Biochemist: The target is the cell division protein BolA from a Porticoccaceae bacterium: MNQNEINDLLNSNFKNSVIKVTLKDSYCNIFIASDQFKGLSKLKCQQLVYSYISEQIASGSIHAVDLKLMTLQEYRNEDSPK

The starting binder is a nanobody: QVQLQESGGGLVQAGGSLRLSCAASGTTISDFGSGWYRQAPGKEREFVATIIFGDITYYADSVKGRFTISRDNAKNTVYLQMNSLKPEDTAVYYCAVMRLSGSGSYIWDRYWGQGTQVTVSS

Predicted structure:
């Protein structure tokens, strides 16, 4: 599985969202800004993302995932993501 | 520390059944996911089944309809009911639990048990 396949999977589940994915050696960095996180606890946001990629994690395609998640409003309030 | 203890393996005739258990400590199995993997001699470790929060399950095609994953959150334990066993199911079965680690960013990482041998004779 490659970076584009992960990106497509997340885009199909997170509409109208900012998504950035980097995959190297089965270690995946994921950034998502989405209104789907509005009103959710941090744990619930993490679970939501995990649910969309859990099969890939289980199959061994992704060994570790580093997440940065926020709402679109939080994203717009930042001058430059860090 | 995360500790996983598998049990329930053994020798069984083809067509028989076994139930594997994996008791976890140092983590909560219901937060993300836990599951079963297996490794036959000379082969790579392969996915068997996983159960995630909300009781959503995934199975390898080779075990669908024969194996059932479940969990008991109060006992922090995941199970694998294996029915209609075949000689090709012979392997060491490993429990795995997904846990968050890291500071600032969150890293889902998989922790492994010691394994339990399942041998299916014809």
């Amino acid at each position: 599985m490659n970076q584009n396949e992960i990106n497509d999977l997340l885009n199909s589940n997170f509409k109208n969202s900012v998504i950035k994915v980097t995959l190297k050696d089965s270690y995946c960095n994921i950034f998502i800004a989405s209104d789907q996180f509005k009103g959710l606890s941090k744990l619930k946001c993490q679970q939501l993302v995990y649910s969309y990629i859990s099969e890939q994690i289980a199959s061994g395609s992704i060994h570790a995932v580093d997440l940065k998640l926020m709402t679109l409003q939080e994203y717009r309030n930042e001058d430059s993501p860090k | 520390q995360v500790q996983l203890q598998e049990s329930g393996g053994g020798l069984v005739q083809a067509g028989g059944s076994l139930r594997l258990s994996c008791a976890a400590s140092g983590t909560t199995i219901s937060d993300f996911g836990s599951g079963w993997y297996r490794q036959a001699p000379g082969k790579e470790r392969e996915f068997v089944a996983t159960i995630i929060f909300g009781d959503i399950t995934y199975y390898a095609d080779s075990v669908k309809g024969r194996f059932t994953i479940s969990r008991d959150n109060a006992k922090n334990t995941v199970y694998l009911q294996m029915n209609s066993l075949k000689p090709e199911d012979t392997a060491v079965y490993y429990c795995a639990v997904m846990r968050l680690s890291g500071s600032g960013s969150y890293i889902w990482d998989r922790y492994w048990g010691q394994g339990t041998q399942v041998t299916v004779s014809s």

Where does it sit?

Structural biologist: It covers a helical stretch of the target, from Lys42 to Ser59, and the neighboring strand around Val65 to Leu67. The nanobody's CDR1, CDR2 and some framework residues meet the helical part, while CDR3 pairs with the strand through backbone hydrogen bonds. Numbering is sequential along each chain, not an antibody scheme. All structures and binding effects here are computed, not measured.

Biochemist: What does the first edit, Y58G in CDR2, do?

Structural biologist: The variant is a poorer predicted binder. The binder's Tyr58 hydrogen-bonds to the target's Ser54 and rests against Ser54 and Glu55. Glycine has no side chain and may loosen the backbone, but the variant cannot be placed reliably on the target, so the cause is uncertain. The starting design remains the current lead.

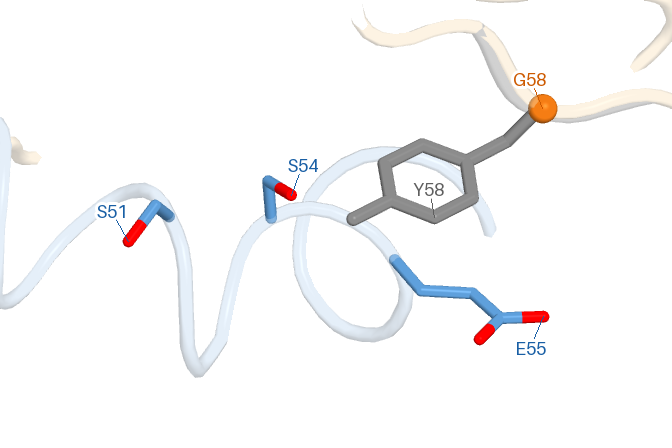
Y58G, overlaid on the earlier design's pose, near Ser51, Ser54 and Glu55, with the old side chain gray, the new residue orange and the target's residues blue. Dashes in these pictures mark polar contacts in a single prediction; some don't hold up in repeat predictions, and the text doesn't count them.

Biochemist: And F32L, in CDR1?

Structural biologist: This is expected to be a weaker binder than the current lead. The binder's Phe32 lies against the target's Leu43, Gln46, Gln47 and Tyr50. Leucine is still hydrophobic but lacks a flat ring, which may matter here. Again there is no trustworthy pose from which to read new contacts.

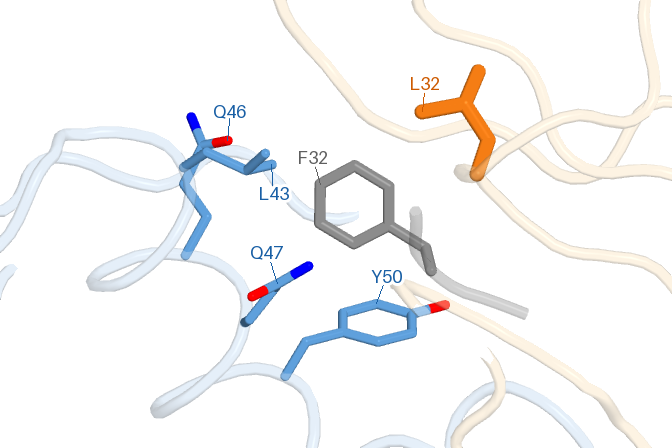
F32L beside the target's Leu43, Gln46, Gln47 and Tyr50.

Biochemist: What about I107R, in CDR3?

Structural biologist: The modelled interaction gets much stronger. Isoleucine merely touches the target's Asp66, whereas arginine forms a salt bridge with it, and a positive charge is plausibly the better neighbor for a carboxylate. The binder also gains hydrogen bonds from Trp108 to the target's Gln46 and from Arg110's backbone to that of His63. Its Asp31 reaches Leu43, while Phe32 lets go of Leu43 and Gln47. I107R is carried forward in the current lead.

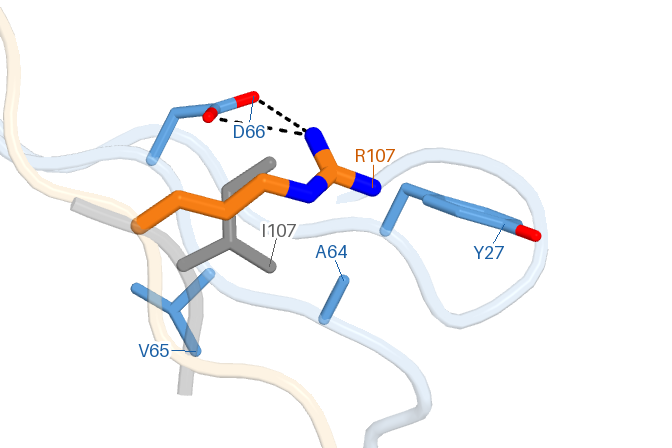
I107R with the target's Tyr27, Ala64, Val65 and Asp66.

Biochemist: Further along that loop, how does R110I fare?

Structural biologist: It is computed to be strongly unfavorable. The binder's Arg110 donates a hydrogen bond to the backbone of the target's Ile57. Isoleucine packs against Ile62 and keeps the backbone pairing with His63, but its side chain cannot donate a bond. CDR2 also loses some contact with the helix. Hydrophobic packing seems a poor substitute for that polar anchor, and arginine stays.

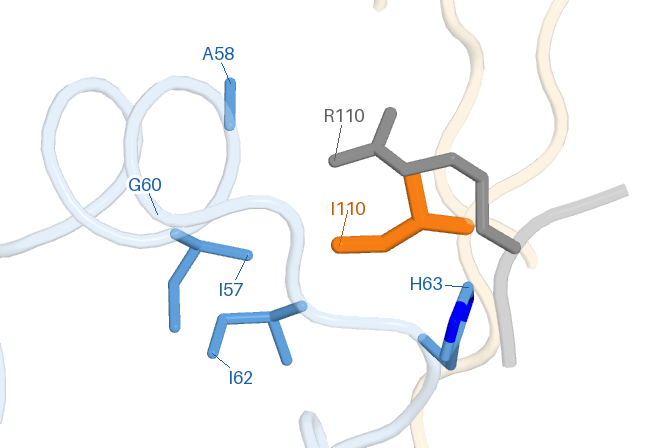
R110I near the target's Ile57, Ala58, Gly60, Ile62 and His63.

Biochemist: What happens with W108V, also in CDR3?

Structural biologist: That is a far poorer predicted binder than the current lead. The binder's Trp108 sits between helix and strand, against the target's Gln46, Val49, Tyr50, Ile57, Val65 and Leu67, and hydrogen-bonds to Gln46. Valine keeps only the backbone pairing with Val65, probably leaving this largely hydrophobic pocket unfilled.

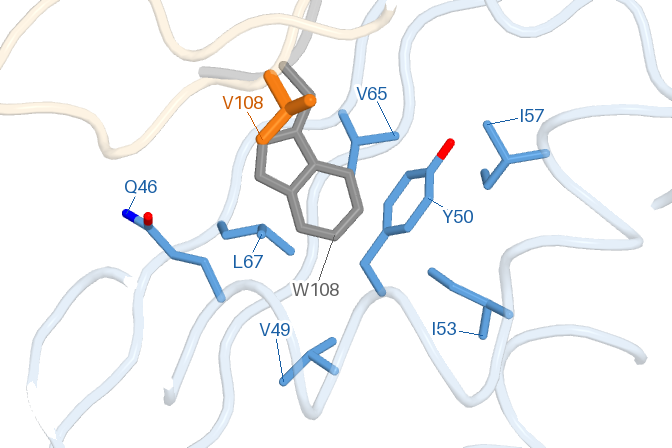
W108V among the target's Gln46, Val49, Tyr50, Ile53, Ile57, Val65 and Leu67.

Biochemist: Back in CDR1, what does F32W give?

Structural biologist: The modelled interaction gets much weaker. In the current lead, Phe32 packs only against the target's Tyr50, while tryptophan also reaches Leu43, Gln46 and Gln47. However, the binder's Trp108 loses its hydrogen bond to Gln46, and its Asp31 leaves Leu43. The larger ring may disturb its neighbors, so touching more of the target is no guarantee of a gain.

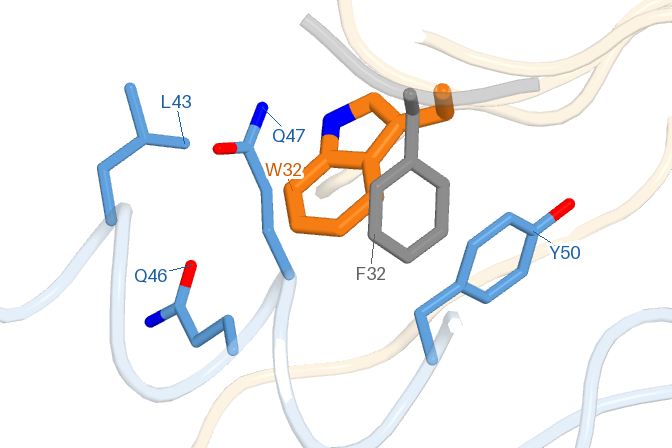
F32W beside the target's Leu43, Gln46, Gln47 and Tyr50.

Biochemist: And L100G, in CDR3?

Structural biologist: It is expected to be a much stronger binder. The binder's Leu100 touches the target's Gln46, and glycine makes no lasting contact at all. Elsewhere, the binder's Phe32 regains Leu43 and its Tyr58 packs against Ser54. Those shifts hardly explain so large a change, though removing the side chain might relieve crowding or let the loop settle. The current lead now carries L100G/I107R.

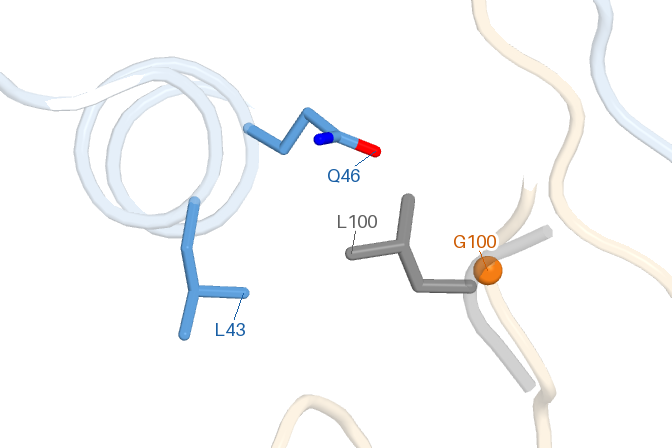
L100G near the target's Leu43 and Gln46.

Biochemist: How does Y106K, in the same loop, compare?

Structural biologist: It is computed to be very unfavorable. The binder's Tyr106 packs against the target's Lys42, Gln46, Leu67 and Leu69, and pairs with Leu67 through the backbone. Lysine keeps all of this except the Leu69 contact. It also brings a positive charge close to Lys42, so repulsion may add to the cost of losing the ring.

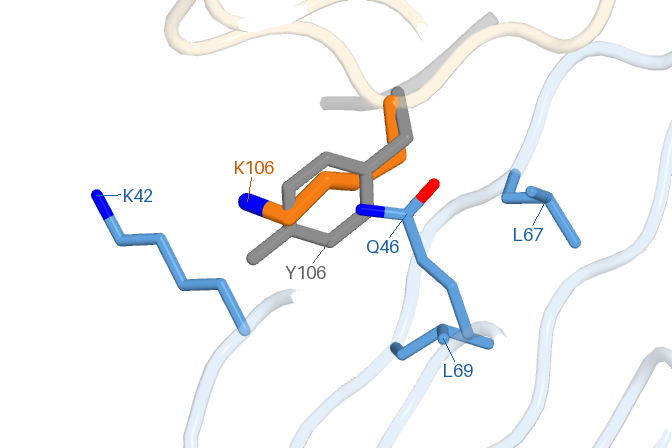
Y106K with the target's Lys42, Gln46, Leu67 and Leu69.

Biochemist: What does Y58N do in CDR2?

Structural biologist: The modelled interaction is essentially unchanged. Asparagine gives up tyrosine's hydrogen bond to the target's Ser54 and only grazes Glu55 and Ala58. Tyrosine's contacts therefore look dispensable, and the earlier glycine result may have more to do with flexibility, although that round used a different lead. Tyr58 stays.

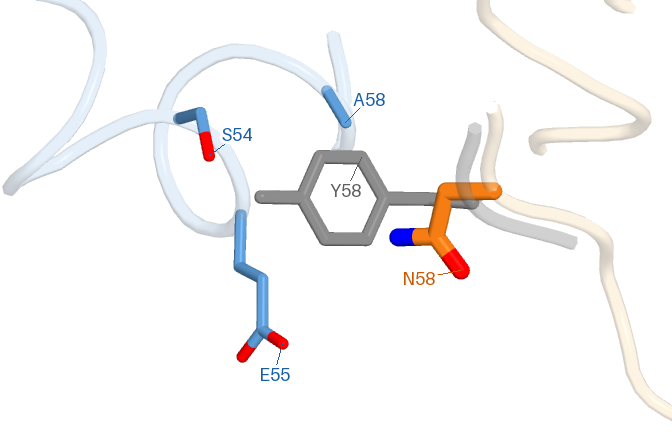
Y58N near the target's Ser54, Glu55 and Ala58.

Biochemist: What is the outcome for W108I?

Structural biologist: It is expected to be a far weaker binder than the current lead. Isoleucine touches the target's Tyr50 and keeps the backbone pairing with Val65, but loses tryptophan's other packing and its bond to Gln46. The binder's Tyr106 also slips off Leu69. As with valine, being hydrophobic appears insufficient without the size to span the pocket.

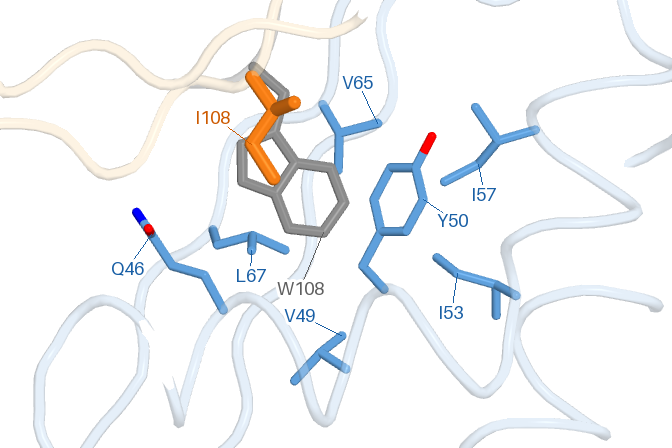
W108I among the target's Gln46, Val49, Tyr50, Ile53, Ile57, Val65 and Leu67.

Biochemist: And R107T, next door?

Structural biologist: The modelled interaction gets weaker. Threonine hydrogen-bonds to the target's Asp66, but the salt bridge is gone. Since arginine outperforms both isoleucine and threonine in the predictions, its charge and reach are probably what count. The current lead keeps Arg107.

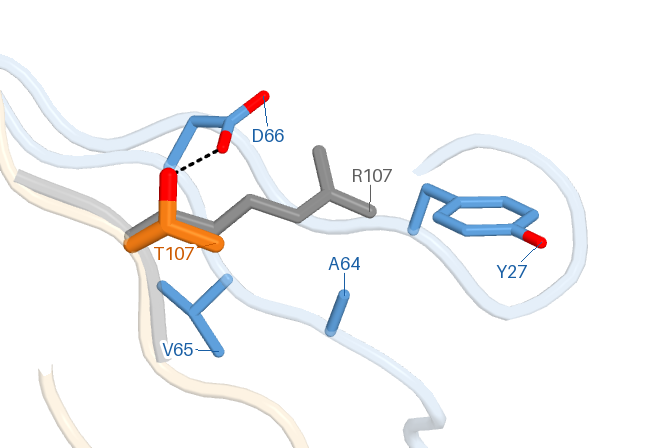
R107T with the target's Tyr27, Ala64, Val65 and Asp66.

Biochemist: Over in CDR2, what about F53I?

Structural biologist: The edit is computed to be unfavorable. The binder's Phe53 lies across the target's Gln47, Tyr50 and Ser51, whereas isoleucine reaches only Gln47. A broad ring seems to cover this face of the helix better than a short, branched side chain.

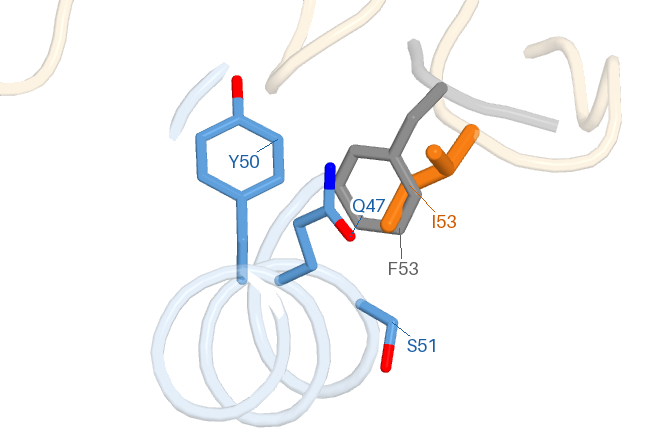
F53I beside the target's Gln47, Tyr50 and Ser51.

Biochemist: How does F32Y turn out?

Structural biologist: It is a poorer predicted binder than the current lead. Tyrosine keeps phenylalanine's packing against the target's Leu43, Gln46 and Tyr50, and adds a hydrogen bond to Gln46, so the contacts do not explain the decline. Perhaps the bond fails to repay the cost of stripping water from the hydroxyl. Phenylalanine is preferred to leucine, tryptophan and tyrosine alike.

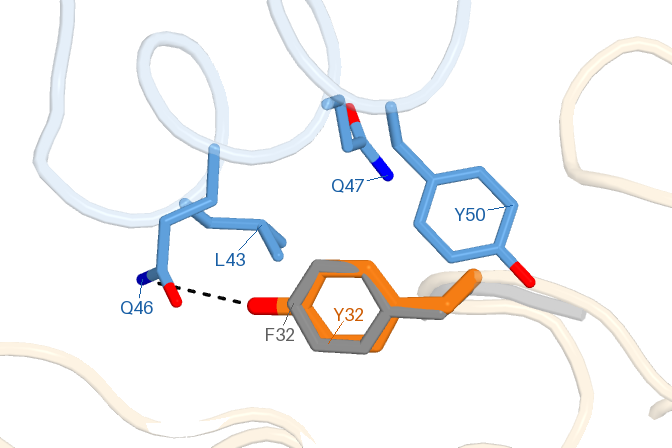
F32Y beside the target's Leu43, Gln46, Gln47 and Tyr50.

Biochemist: What does W108Y do?

Structural biologist: The modelled interaction gets far weaker. Tyrosine preserves the hydrogen bond to the target's Gln46, packing against Gln46 and Leu67, and the backbone pairing with Val65. It loses tryptophan's packing against Val49, Tyr50, Ile57 and Val65, and the binder's Arg107 loses its salt bridge. Together with valine and isoleucine, this suggests that the pocket needs the full double ring.

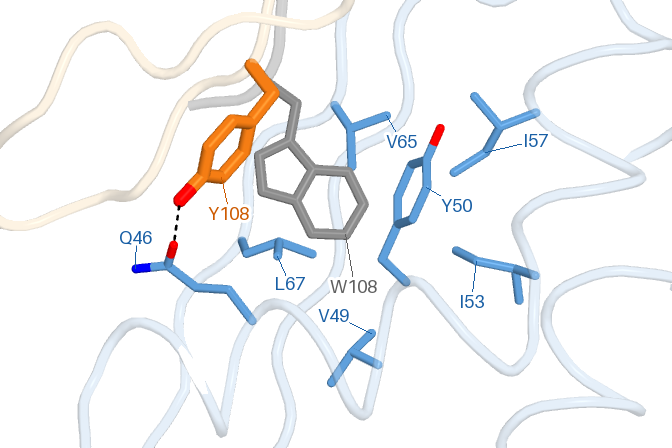
W108Y among the target's Gln46, Val49, Tyr50, Ile53, Ile57, Val65 and Leu67.

Biochemist: And I52T, in CDR2?

Structural biologist: That variant is a much poorer predicted binder. In the current lead, Ile52 only brushes the target's Tyr50 and Ser54, and threonine actually packs against Tyr50, so the contacts leave the result unexplained. Isoleucine may support the loop's shape or help shield the interface from water.

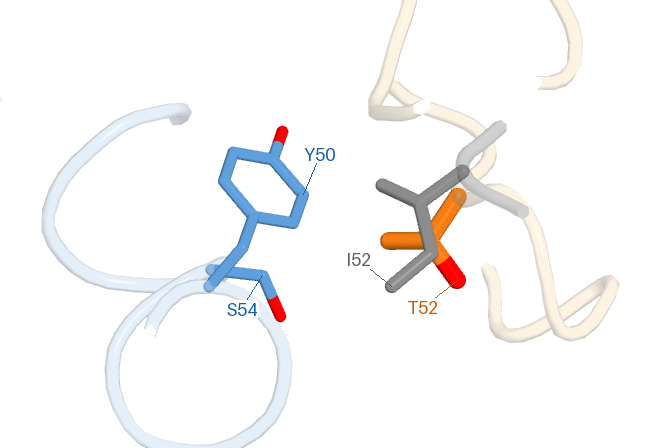
I52T near the target's Tyr50 and Ser54.

Biochemist: What comes of Y106N?

Structural biologist: It is expected to be a weaker binder than the current lead. Asparagine retains the backbone pairing with the target's Leu67 but none of tyrosine's packing, and a new backbone hydrogen bond from the binder's Ser105 to Gln46 apparently does not compensate. It loses more contacts than lysine yet suffers less, which fits the idea that lysine's charge is a separate problem.

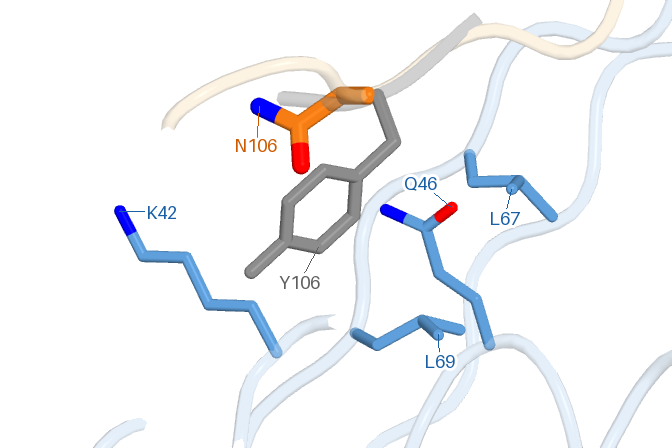
Y106N with the target's Lys42, Gln46, Leu67 and Leu69.

Biochemist: And Y106H?

Structural biologist: This edit is computed to be unfavorable. Histidine keeps the backbone pairing and packs against the target's Gln46 and Leu67, but misses Lys42 and Leu69. None of the replacements reaches Leu69, which suggests that tyrosine's larger ring suits this patch.

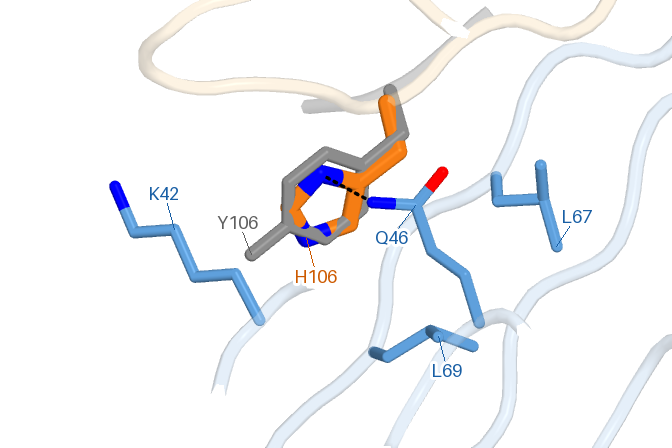
Y106H with the target's Lys42, Gln46, Leu67 and Leu69.

Biochemist: Which design comes out best overall?

Structural biologist: The one with L100G/I107R. It is expected to be a much stronger binder than the start, and its interface is predicted with confidence. Its sequence is: QVQLQESGGGLVQAGGSLRLSCAASGTTISDFGSGWYRQAPGKEREFVATIIFGDITYYADSVKGRFTISRDNAKNTVYLQMNSLKPEDTAVYYCAVMRGSGSGSYRWDRYWGQGTQVTVSS

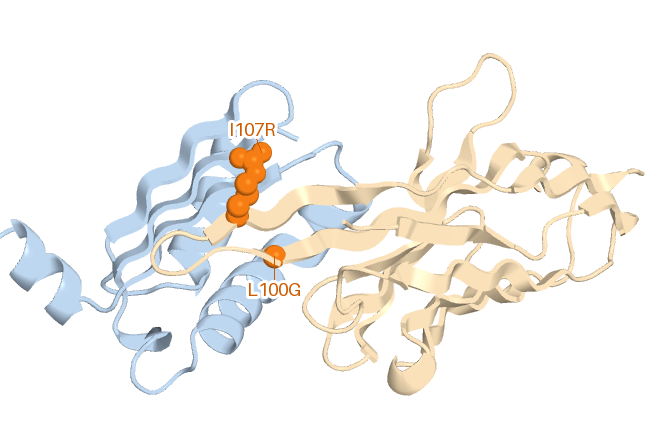
The whole final complex, with the target pale blue, the binder pale orange and the changed positions, L100G/I107R, as orange spheres.

Biochemist: So what does this target want from a binder?

Structural biologist: The predictions favor a CDR3 that pairs with the target's strand and supplies well-matched side chains. Trp108 fills the pocket between helix and strand, Tyr106 covers the patch from Lys42 to Leu69, Arg107 meets Asp66, and Arg110 bonds to the backbone around Ile57. At binder position 100, glycine is preferred to leucine. Along the target's helix, around Tyr50, they favor phenylalanine at binder positions 32 and 53, and isoleucine at 52. Position 58 accepts tyrosine or asparagine.

They argue against shrinking Trp108, Tyr106 or Phe53, putting a positive charge beside the target's Lys42, or replacing either of those arginines with an uncharged residue. They also disfavor threonine at 52, glycine at 58, and leucine or a larger ring at 32, even when that ring makes extra contacts.